# Shaping a nanobody against AlpA

AlpA, a putative DNA-binding transcriptional regulator from Hyphomicrobiales, poses a problem of mixed chemistry. The site spans helices and loops in which aromatic rings and leucines lie among charged side chains, so a binder must cover nonpolar surface without stranding polar groups away from water.

Target sequence: MNYHPELPASGFVTPQWVKRRYSISNSTMYSWLAQDYLPKTYRVGPRAVRFRVEDIREFEAKLLSAGKEG

Starting nanobody (VHH): QVQLVESGGGLVQAGDSLTLSCAASGRTSSTMYDGWFRQHPGKEREFVASIMVYGGLTYYADSVKGRFTISRDDVKNMVYLQMNSLKPEDTAVYYCAAIVPLRGGRGPRFFYYWGQGTQVTVSS

A model of the two together, with the target as the first chain:
């Protein structure tokens, strides 16, 4: 079993956190971002982007829904 | 065309263990999660467990944590649900799901492929 960092209660997480959470490479993460498979990032500095914890929580919560259309 | 076939359901007594299997075929490379859901009579389908195809991150409903374990066999394209310490409350039809991300401008969306389900009945 891989180790996965816990989702904080609020705030932002880094791209590194996302890669560790989902055990994906940098290239996979950016490929998923380009295809809108992950929540969008927010710029917090010149070369610094973050993910909102609330958006990650919603993303993971959608995996728990029963899929009404299915 | 993803097709999912569940097996391993049956009638067991409370406290018993049971392993459900899901054979997937026609899977696209875009599947992000596999999962198990269940439906009690007269109720909506509810989440049981899911596992991320990459790296194996798992999620469990509170009602099954510590008792159920989801796993994948990537080579055989199988998904399993090990159910231990079964309770009458676990009686339901269990569905395997393949969860595929959809392109969307307003955040991530998912499409679910469903199996036809397998009945699990737990008597006291």
């Amino acid at each position: 079993m891989n180790y996965h960092p816990e989702l904080p209660a609020s705030g932002f997480v880094t791209p590194q956190w996302v890669k560790r959470r989902y055990s994906i490479s940098n290239s996979t993460m950016y490929s998923w971002l380009a295809q809108d498979y992950l929540p969008k990032t927010y710029r917090v500095g010149p070369r610094a982007v973050r993910f909102r914890v609330e958006d990650i929580r919603e993303f993971e919560a959608k995996l728990l829904s029963a899929g009404k259309e299915g | 065309q993803v097709q999912l076939v569940e097996s391993g359901g049956g009638l067991v007594q409370a406290g018993d263990s049971l392993t459900l299997s899901c054979a997937a075929s026609g899977r696209t490379s875009s599947t992000m999660y596999d999962g198990w859901f269940r439906q009690h009579p007269g109720k909506e389908r509810e989440f049981v467990a899911s596992i991320m195809v990459y790296g194996g991150l798992t999620y469990y409903a509170d009602s099954v944590k510590g008792r159920f374990t989801i796993s994948r066999d990537d080579v055989k394209n199988m998904v399993y649900l090990q159910m231990n310490s079964l309770k009458p409350e676990d009686t339901a039809v269990y569905y395997c799901a393949a969860i595929v991300p959809l392109r969307g401008g307003r955040g991530p969306r998912f499409f679910y492929y469903w199996g036809q389900g397998t009945q699990v009945t737990v008597s006291s």

All structures and binding effects here come from computation, not measurement. Numbering runs sequentially along each chain rather than following an antibody scheme. Each candidate makes swaps in the parent, the best binder so far. The first parent is the starting nanobody, which has no reliably modelled position on the target.

## The CDR3 loop

The first candidate carries I99Y/G104D, and its predicted affinity falls below the parent's. These CDR3 swaps introduce a ring and an acid, but neither design docks convincingly, so contacts cannot explain the loss.

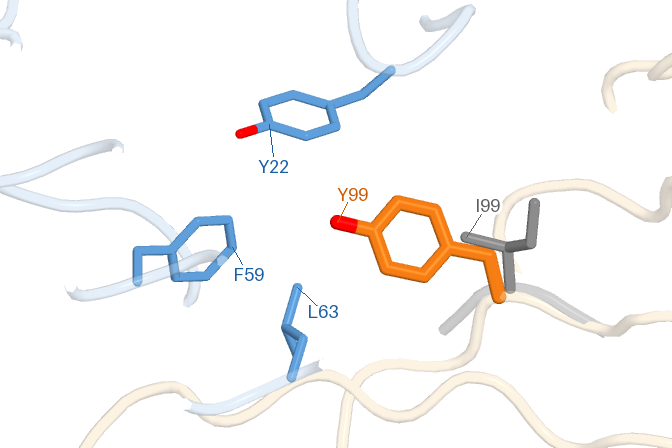
I99Y near target Tyr22, Phe59 and Leu63, with the parent laid onto the new pose, the old side chain gray, the new one orange and target residues blue. In every panel, a dashed line is a polar contact in that particular model; only those that persist from model to model count as bonds in the text.

Modelled binding after G104A/F110T is worse than the parent's. The loop gives up a flexible glycine and an aromatic ring, though without a dependable pose the cause stays open.

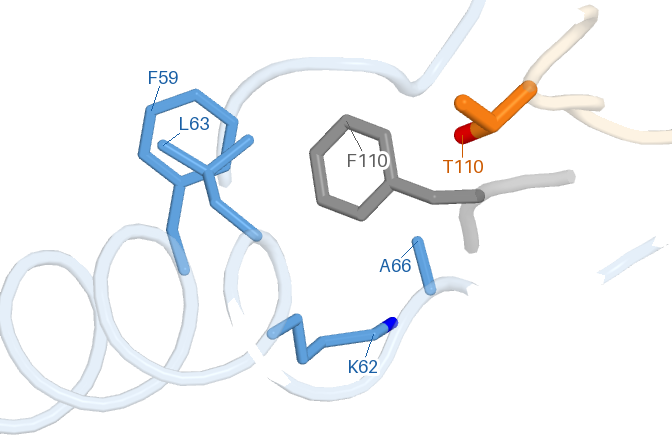
F110T beside target Phe59, Lys62, Leu63 and Ala66.

I99W/P101Y is flagged for a predicted loss of affinity. Adding two large aromatics to CDR3 still leaves the binder without a settled placement.

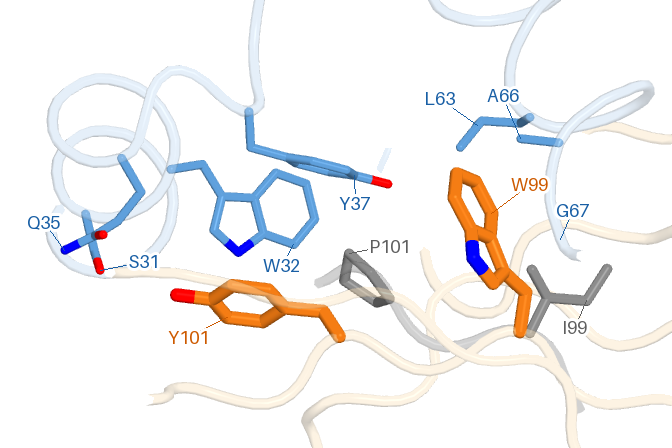
I99W/P101Y with target Trp32, Gln35, Tyr37 and Leu63, the parent laid onto the new pose.

With G104L/P108D/F110I, the binder is expected to bind less tightly. Again there are no trustworthy contacts to read. Three replacements of binder Gly104 have now accompanied losses, but none is tested alone.

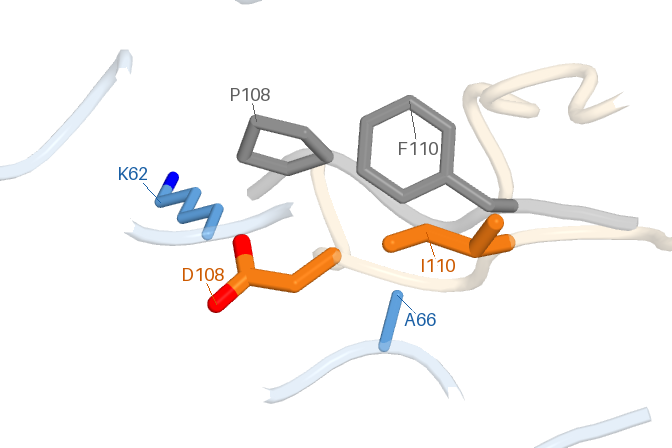
P108D/F110I near target Lys62 and Ala66, the parent overlaid on the new pose.

## CDR2 and the target's last helix

For S50L/Y54F, the prediction is an improvement over the parent. A well-defined pose appears, in which CDR2's Leu50 rests against target Leu63 and Leu64, while its Phe54 meets target Ile24 and Trp32.

Both swaps remove a hydroxyl, and leucine also adds hydrocarbon surface. Burying a hydroxyl without a hydrogen-bond partner is costly, so these nonpolar patches plausibly prefer the new side chains. The two contributions cannot be separated, and both swaps pass into the new parent.

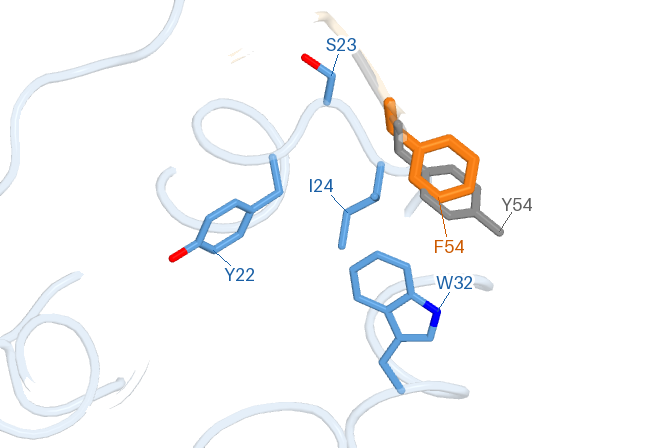
Y54F among target Tyr22, Ser23, Ile24 and Trp32.

The G105L/F110S/Y112R candidate has lower computed affinity than this parent. In the parent's CDR3, Gly105 only grazes target Asp36, but Phe110 lies against target Phe59, Lys62 and Leu63. Binder Tyr112 hydrogen-bonds to the backbone of target Lys62 and Leu63 and touches Ala66. The candidate has no reliable pose, perhaps because it gives up both rings.

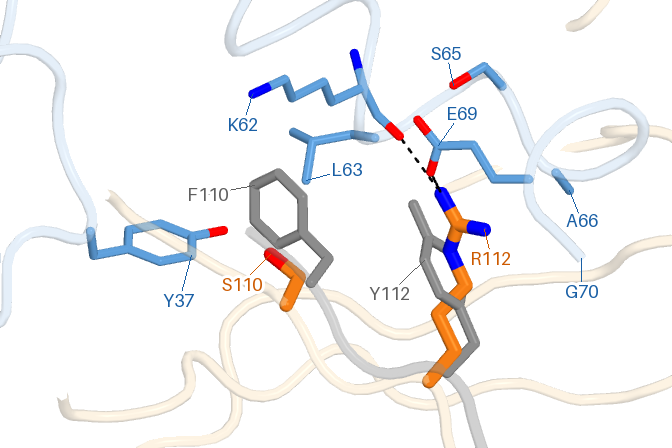
F110S/Y112R with target Tyr37, Lys62, Leu63, Ala66 and Glu69.

Predicted binding after Y59R/I99S/P101V is far worse than the parent's. CDR2's Tyr59 normally hydrogen-bonds to target Glu60 and leans on both Glu60 and Leu64. In CDR3, Pro101 meets target Tyr37, and Ile99 just reaches target Leu63. Arginine could in principle pair with the glutamate, yet the pose becomes uncertain, suggesting that the original shapes matter.

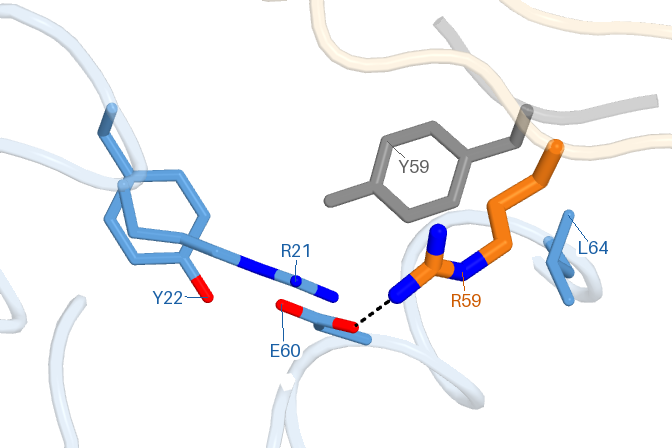
Y59R near target Arg21, Tyr22, Glu60 and Leu64.

## CDR1 alongside CDR2

M32K/L50F/L57Y registers as roughly neutral for predicted affinity. In the parent, CDR1's Met32 contacts target Trp32 and Tyr37, Leu50 covers the target's leucine pair, and CDR2's Leu57 meets target His4, Arg21 and Tyr22.

The candidate adopts a different pose. Its Lys32 forms a salt bridge with target Glu6 and hydrogen-bonds to the backbone of target His4, but also sits near the positive charge of target Arg21. Binder Phe50 now meets target Ala61 and Leu64, and binder Tyr57 meets target Arg57. A tie in another pose does not show that these side chains are interchangeable, and the parent stays.

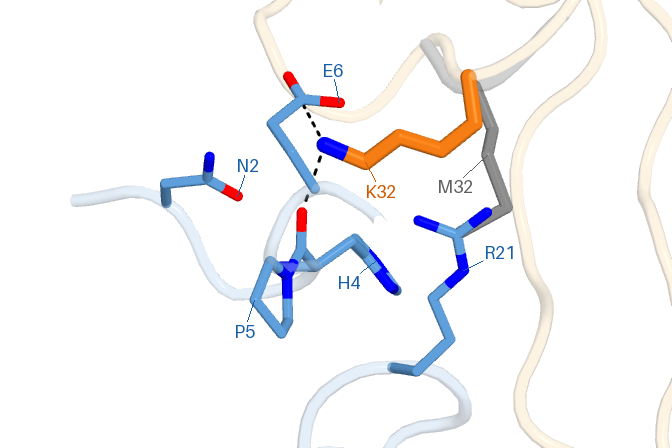
M32K with target His4, Glu6 and Arg21, the parent laid onto the new pose.

With M32I/L57I, weaker binding is expected. Both positions stay hydrophobic, yet their packing near target Trp32 and Tyr22 gives way to an uncertain placement. Isoleucine branches next to the backbone and may fit one or both spaces poorly.

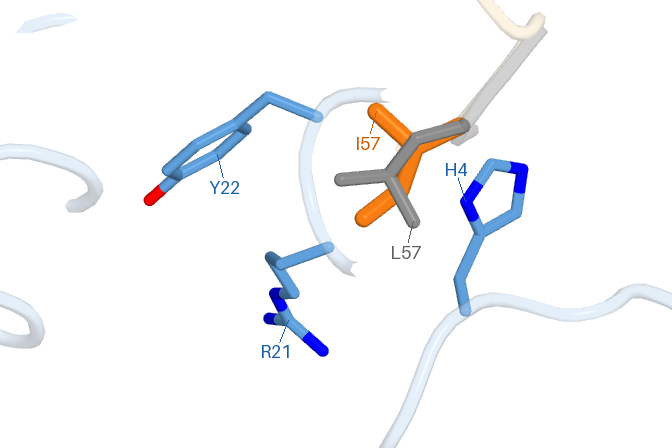
L57I beside target His4, Arg21 and Tyr22.

## Around the glycines of CDR2 and CDR3

For G104E/R106Y, computed affinity declines from the parent's. Binder Gly104 only brushes target Gln35 and Asp36, and binder Arg106 has no consistent partner. The candidate lacks a dependable pose. Making CDR3 more negative near target Asp36 could be unfavorable, but such sparse contacts explain little.

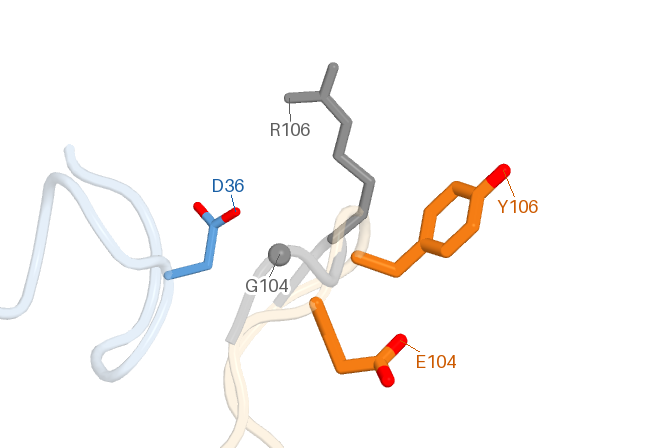
G104E/R106Y near target Asp36, the candidate laid onto the parent's pose.

The G55S/P108Y candidate shows decreased predicted affinity. In the parent, the Gly55 backbone hydrogen-bonds to target Asn2 and His4. Binder Pro108 nestles against target Tyr37, Leu38, Pro39 and Phe59, with a backbone hydrogen bond to Lys62. Glycine and proline both have unusual backbone preferences, so replacing either might account for the unresolved pose.

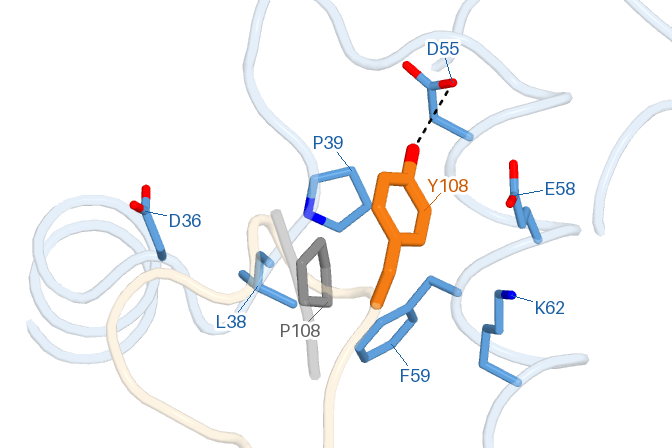
P108Y with target Leu38, Pro39, Asp55, Glu58, Phe59 and Lys62.

Modelled binding after L50E/G56P is far worse, and no convincing pose remains. Glutamate puts a charge where binder Leu50 covers target Leu63 and Leu64, a likely desolvation penalty. Binder Gly56 scarcely contacts target His4, but a proline there could also distort CDR2.

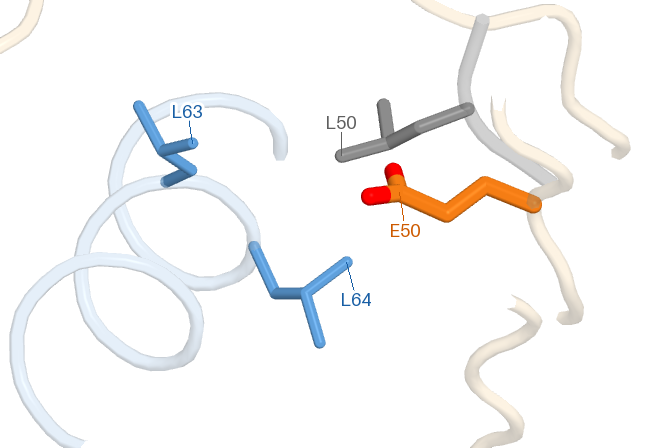
L50E beside target Leu63 and Leu64.

L50F/G55P is flagged for a large predicted loss. The binder can no longer be placed reliably. Proline restricts the backbone and removes its amide hydrogen, which may disrupt Gly55's bonds to target Asn2 and His4. Phenylalanine may also crowd the target's leucine pair, since the earlier tie involving L50F comes in a different pose.

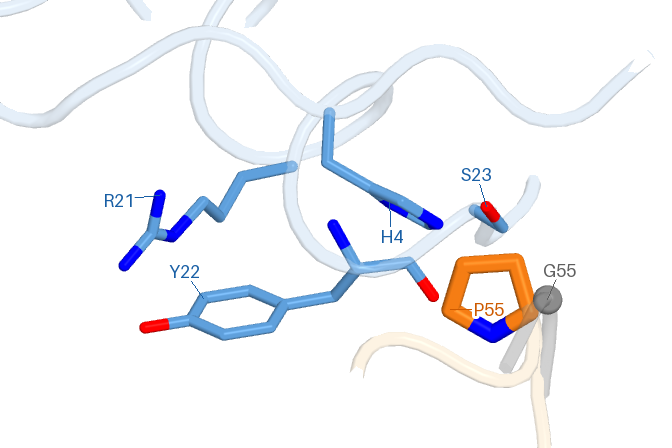
G55P near target His4, Arg21, Tyr22 and Ser23, the candidate laid onto the parent's pose.

With G56E/R103L, the binder is expected to hold less tightly. The parent's Gly56 grazes target His4, and its Arg103 grazes target Gln35 and Tyr37. These light contacts do not explain why the candidate loses a defined pose.

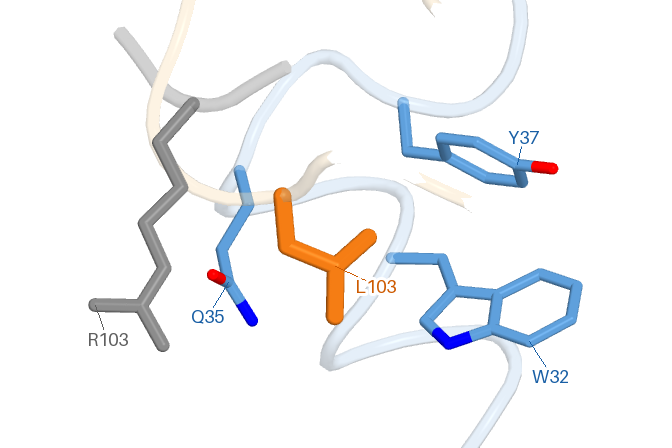
R103L with target Trp32, Gln35 and Tyr37.

## CDR3 and the target's acidic residues

For Y33A/P108Y/Y112H, the prediction is a large improvement over the parent. Binder Tyr108 keeps proline's contacts with target Pro39 and Phe59, gives up those with Tyr37, Leu38 and Lys62, and adds packing against Glu58 and a hydrogen bond to Asp55. Tyrosine seems suited to this spot, offering a ring to the nonpolar surface and a hydroxyl to the acid.

In CDR1, Ala33 only skims target Leu63, against which Tyr33 packs in the parent. Binder His112 hydrogen-bonds to the target backbone at Ser65, replacing tyrosine's bonds at Lys62 and Leu63. Elsewhere, binder Ser30 gains contact with target Tyr37, binder Met32 trades Tyr37 for target Phe59, and framework Phe37 reaches target Ser65, while binder Met52 leaves target Trp32.

Recall that P108Y accompanies a loss when paired with G55S. Either that partner masks a benefit, or the gain depends on the swaps at 33 and 112. All three are carried forward together.

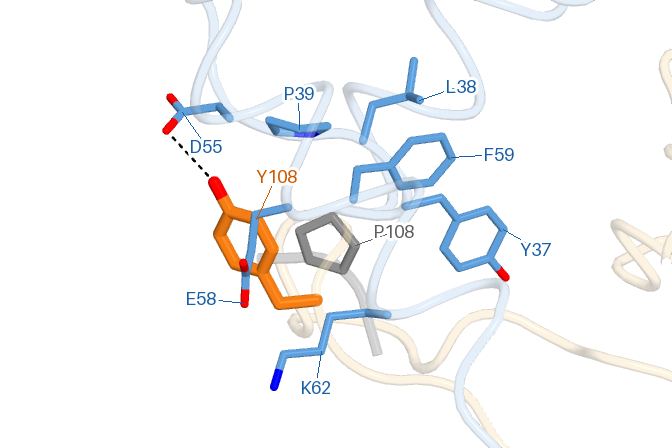
P108Y among target Tyr37, Pro39, Asp55, Glu58 and Phe59.

The L102V/R106L/G107Y candidate has lower predicted affinity than the new parent. The parent's Arg106 and Gly107 both form backbone-to-backbone hydrogen bonds with target Asp36, and both bonds disappear. Leu106 finds no steady partner, and Tyr107 merely brushes target Asp36 and Lys62. Binder position 102 stays marginal, and Ser30 loses target Tyr37. The new side chains probably reshape the loop, which would be enough to break bonds made by its backbone.

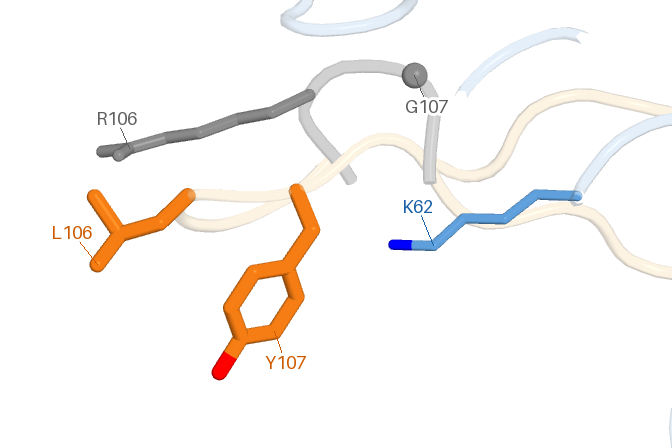
R106L/G107Y near target Lys62, the parent laid onto the new pose.

Computed binding after Y59R/G107L is far worse than the parent's. Binder Arg59 still touches target Leu64 and replaces tyrosine's hydrogen bond to Glu60 with a salt bridge, but it approaches the like charge of target Arg21. Binder Leu107 makes a backbone hydrogen bond to target Lys62 instead of Asp36. The binder also loses Arg106's backbone bond to target Asp36, Arg103's bond to target Gln35 and Ser30's contact with target Tyr37. Repulsion, a disturbed CDR3, or both appear to outweigh the salt bridge.

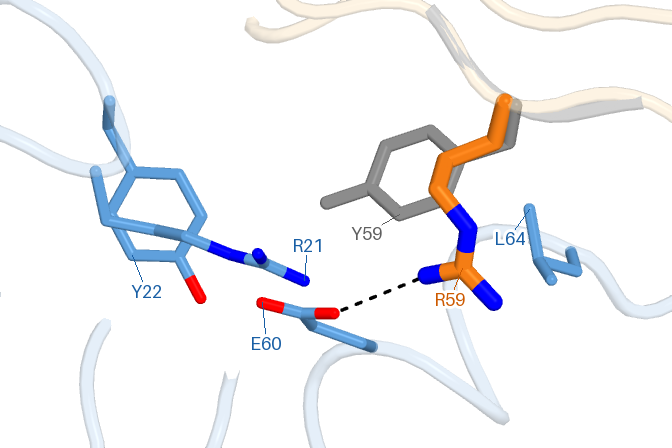
Y59R with target Arg21, Tyr22, Glu60 and Leu64.

## The whole interface

The best design overall carries Y33A/S50L/Y54F/P108Y/Y112H. It has a confidently modelled interface and is predicted to bind far better than the starting nanobody.

Final sequence: QVQLVESGGGLVQAGDSLTLSCAASGRTSSTMADGWFRQHPGKEREFVALIMVFGGLTYYADSVKGRFTISRDDVKNMVYLQMNSLKPEDTAVYYCAAIVPLRGGRGYRFFHYWGQGTQVTVSS

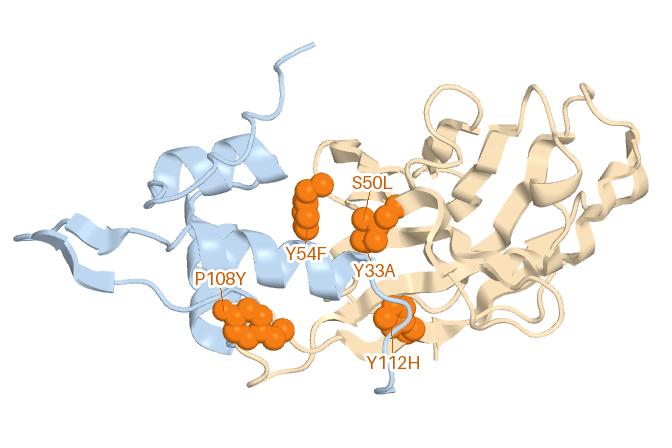
The final complex, with the target pale blue, the binder pale orange and side chains that differ from the start as orange spheres.

The predictions favor a nonpolar center. Binder Leu50, Met52, Phe110 and framework Phe37 and Phe47 gather around target Leu63 and Leu64. Binder Phe54 and Met32 share target Trp32, while Leu57 meets target Tyr22 and Pro101 meets target Tyr37.

Around that center, they favor rings that can also hydrogen-bond: Tyr59 for target Glu60, Tyr108 for target Asp55, and His112 for the backbone of target Ser65, the last two in company with a small Ala33. They also favor keeping the binder's loop glycines, including Gly104 and Gly107, whose backbones pair with target Gln35 and Asp36.

The changes to avoid are glutamate at binder position 50, arginine at 59, proline at 55 or 56, bulk at 107 and loss of the ring at 110. Each is tested only alongside other swaps, so these cautions are inferences from the predicted pattern.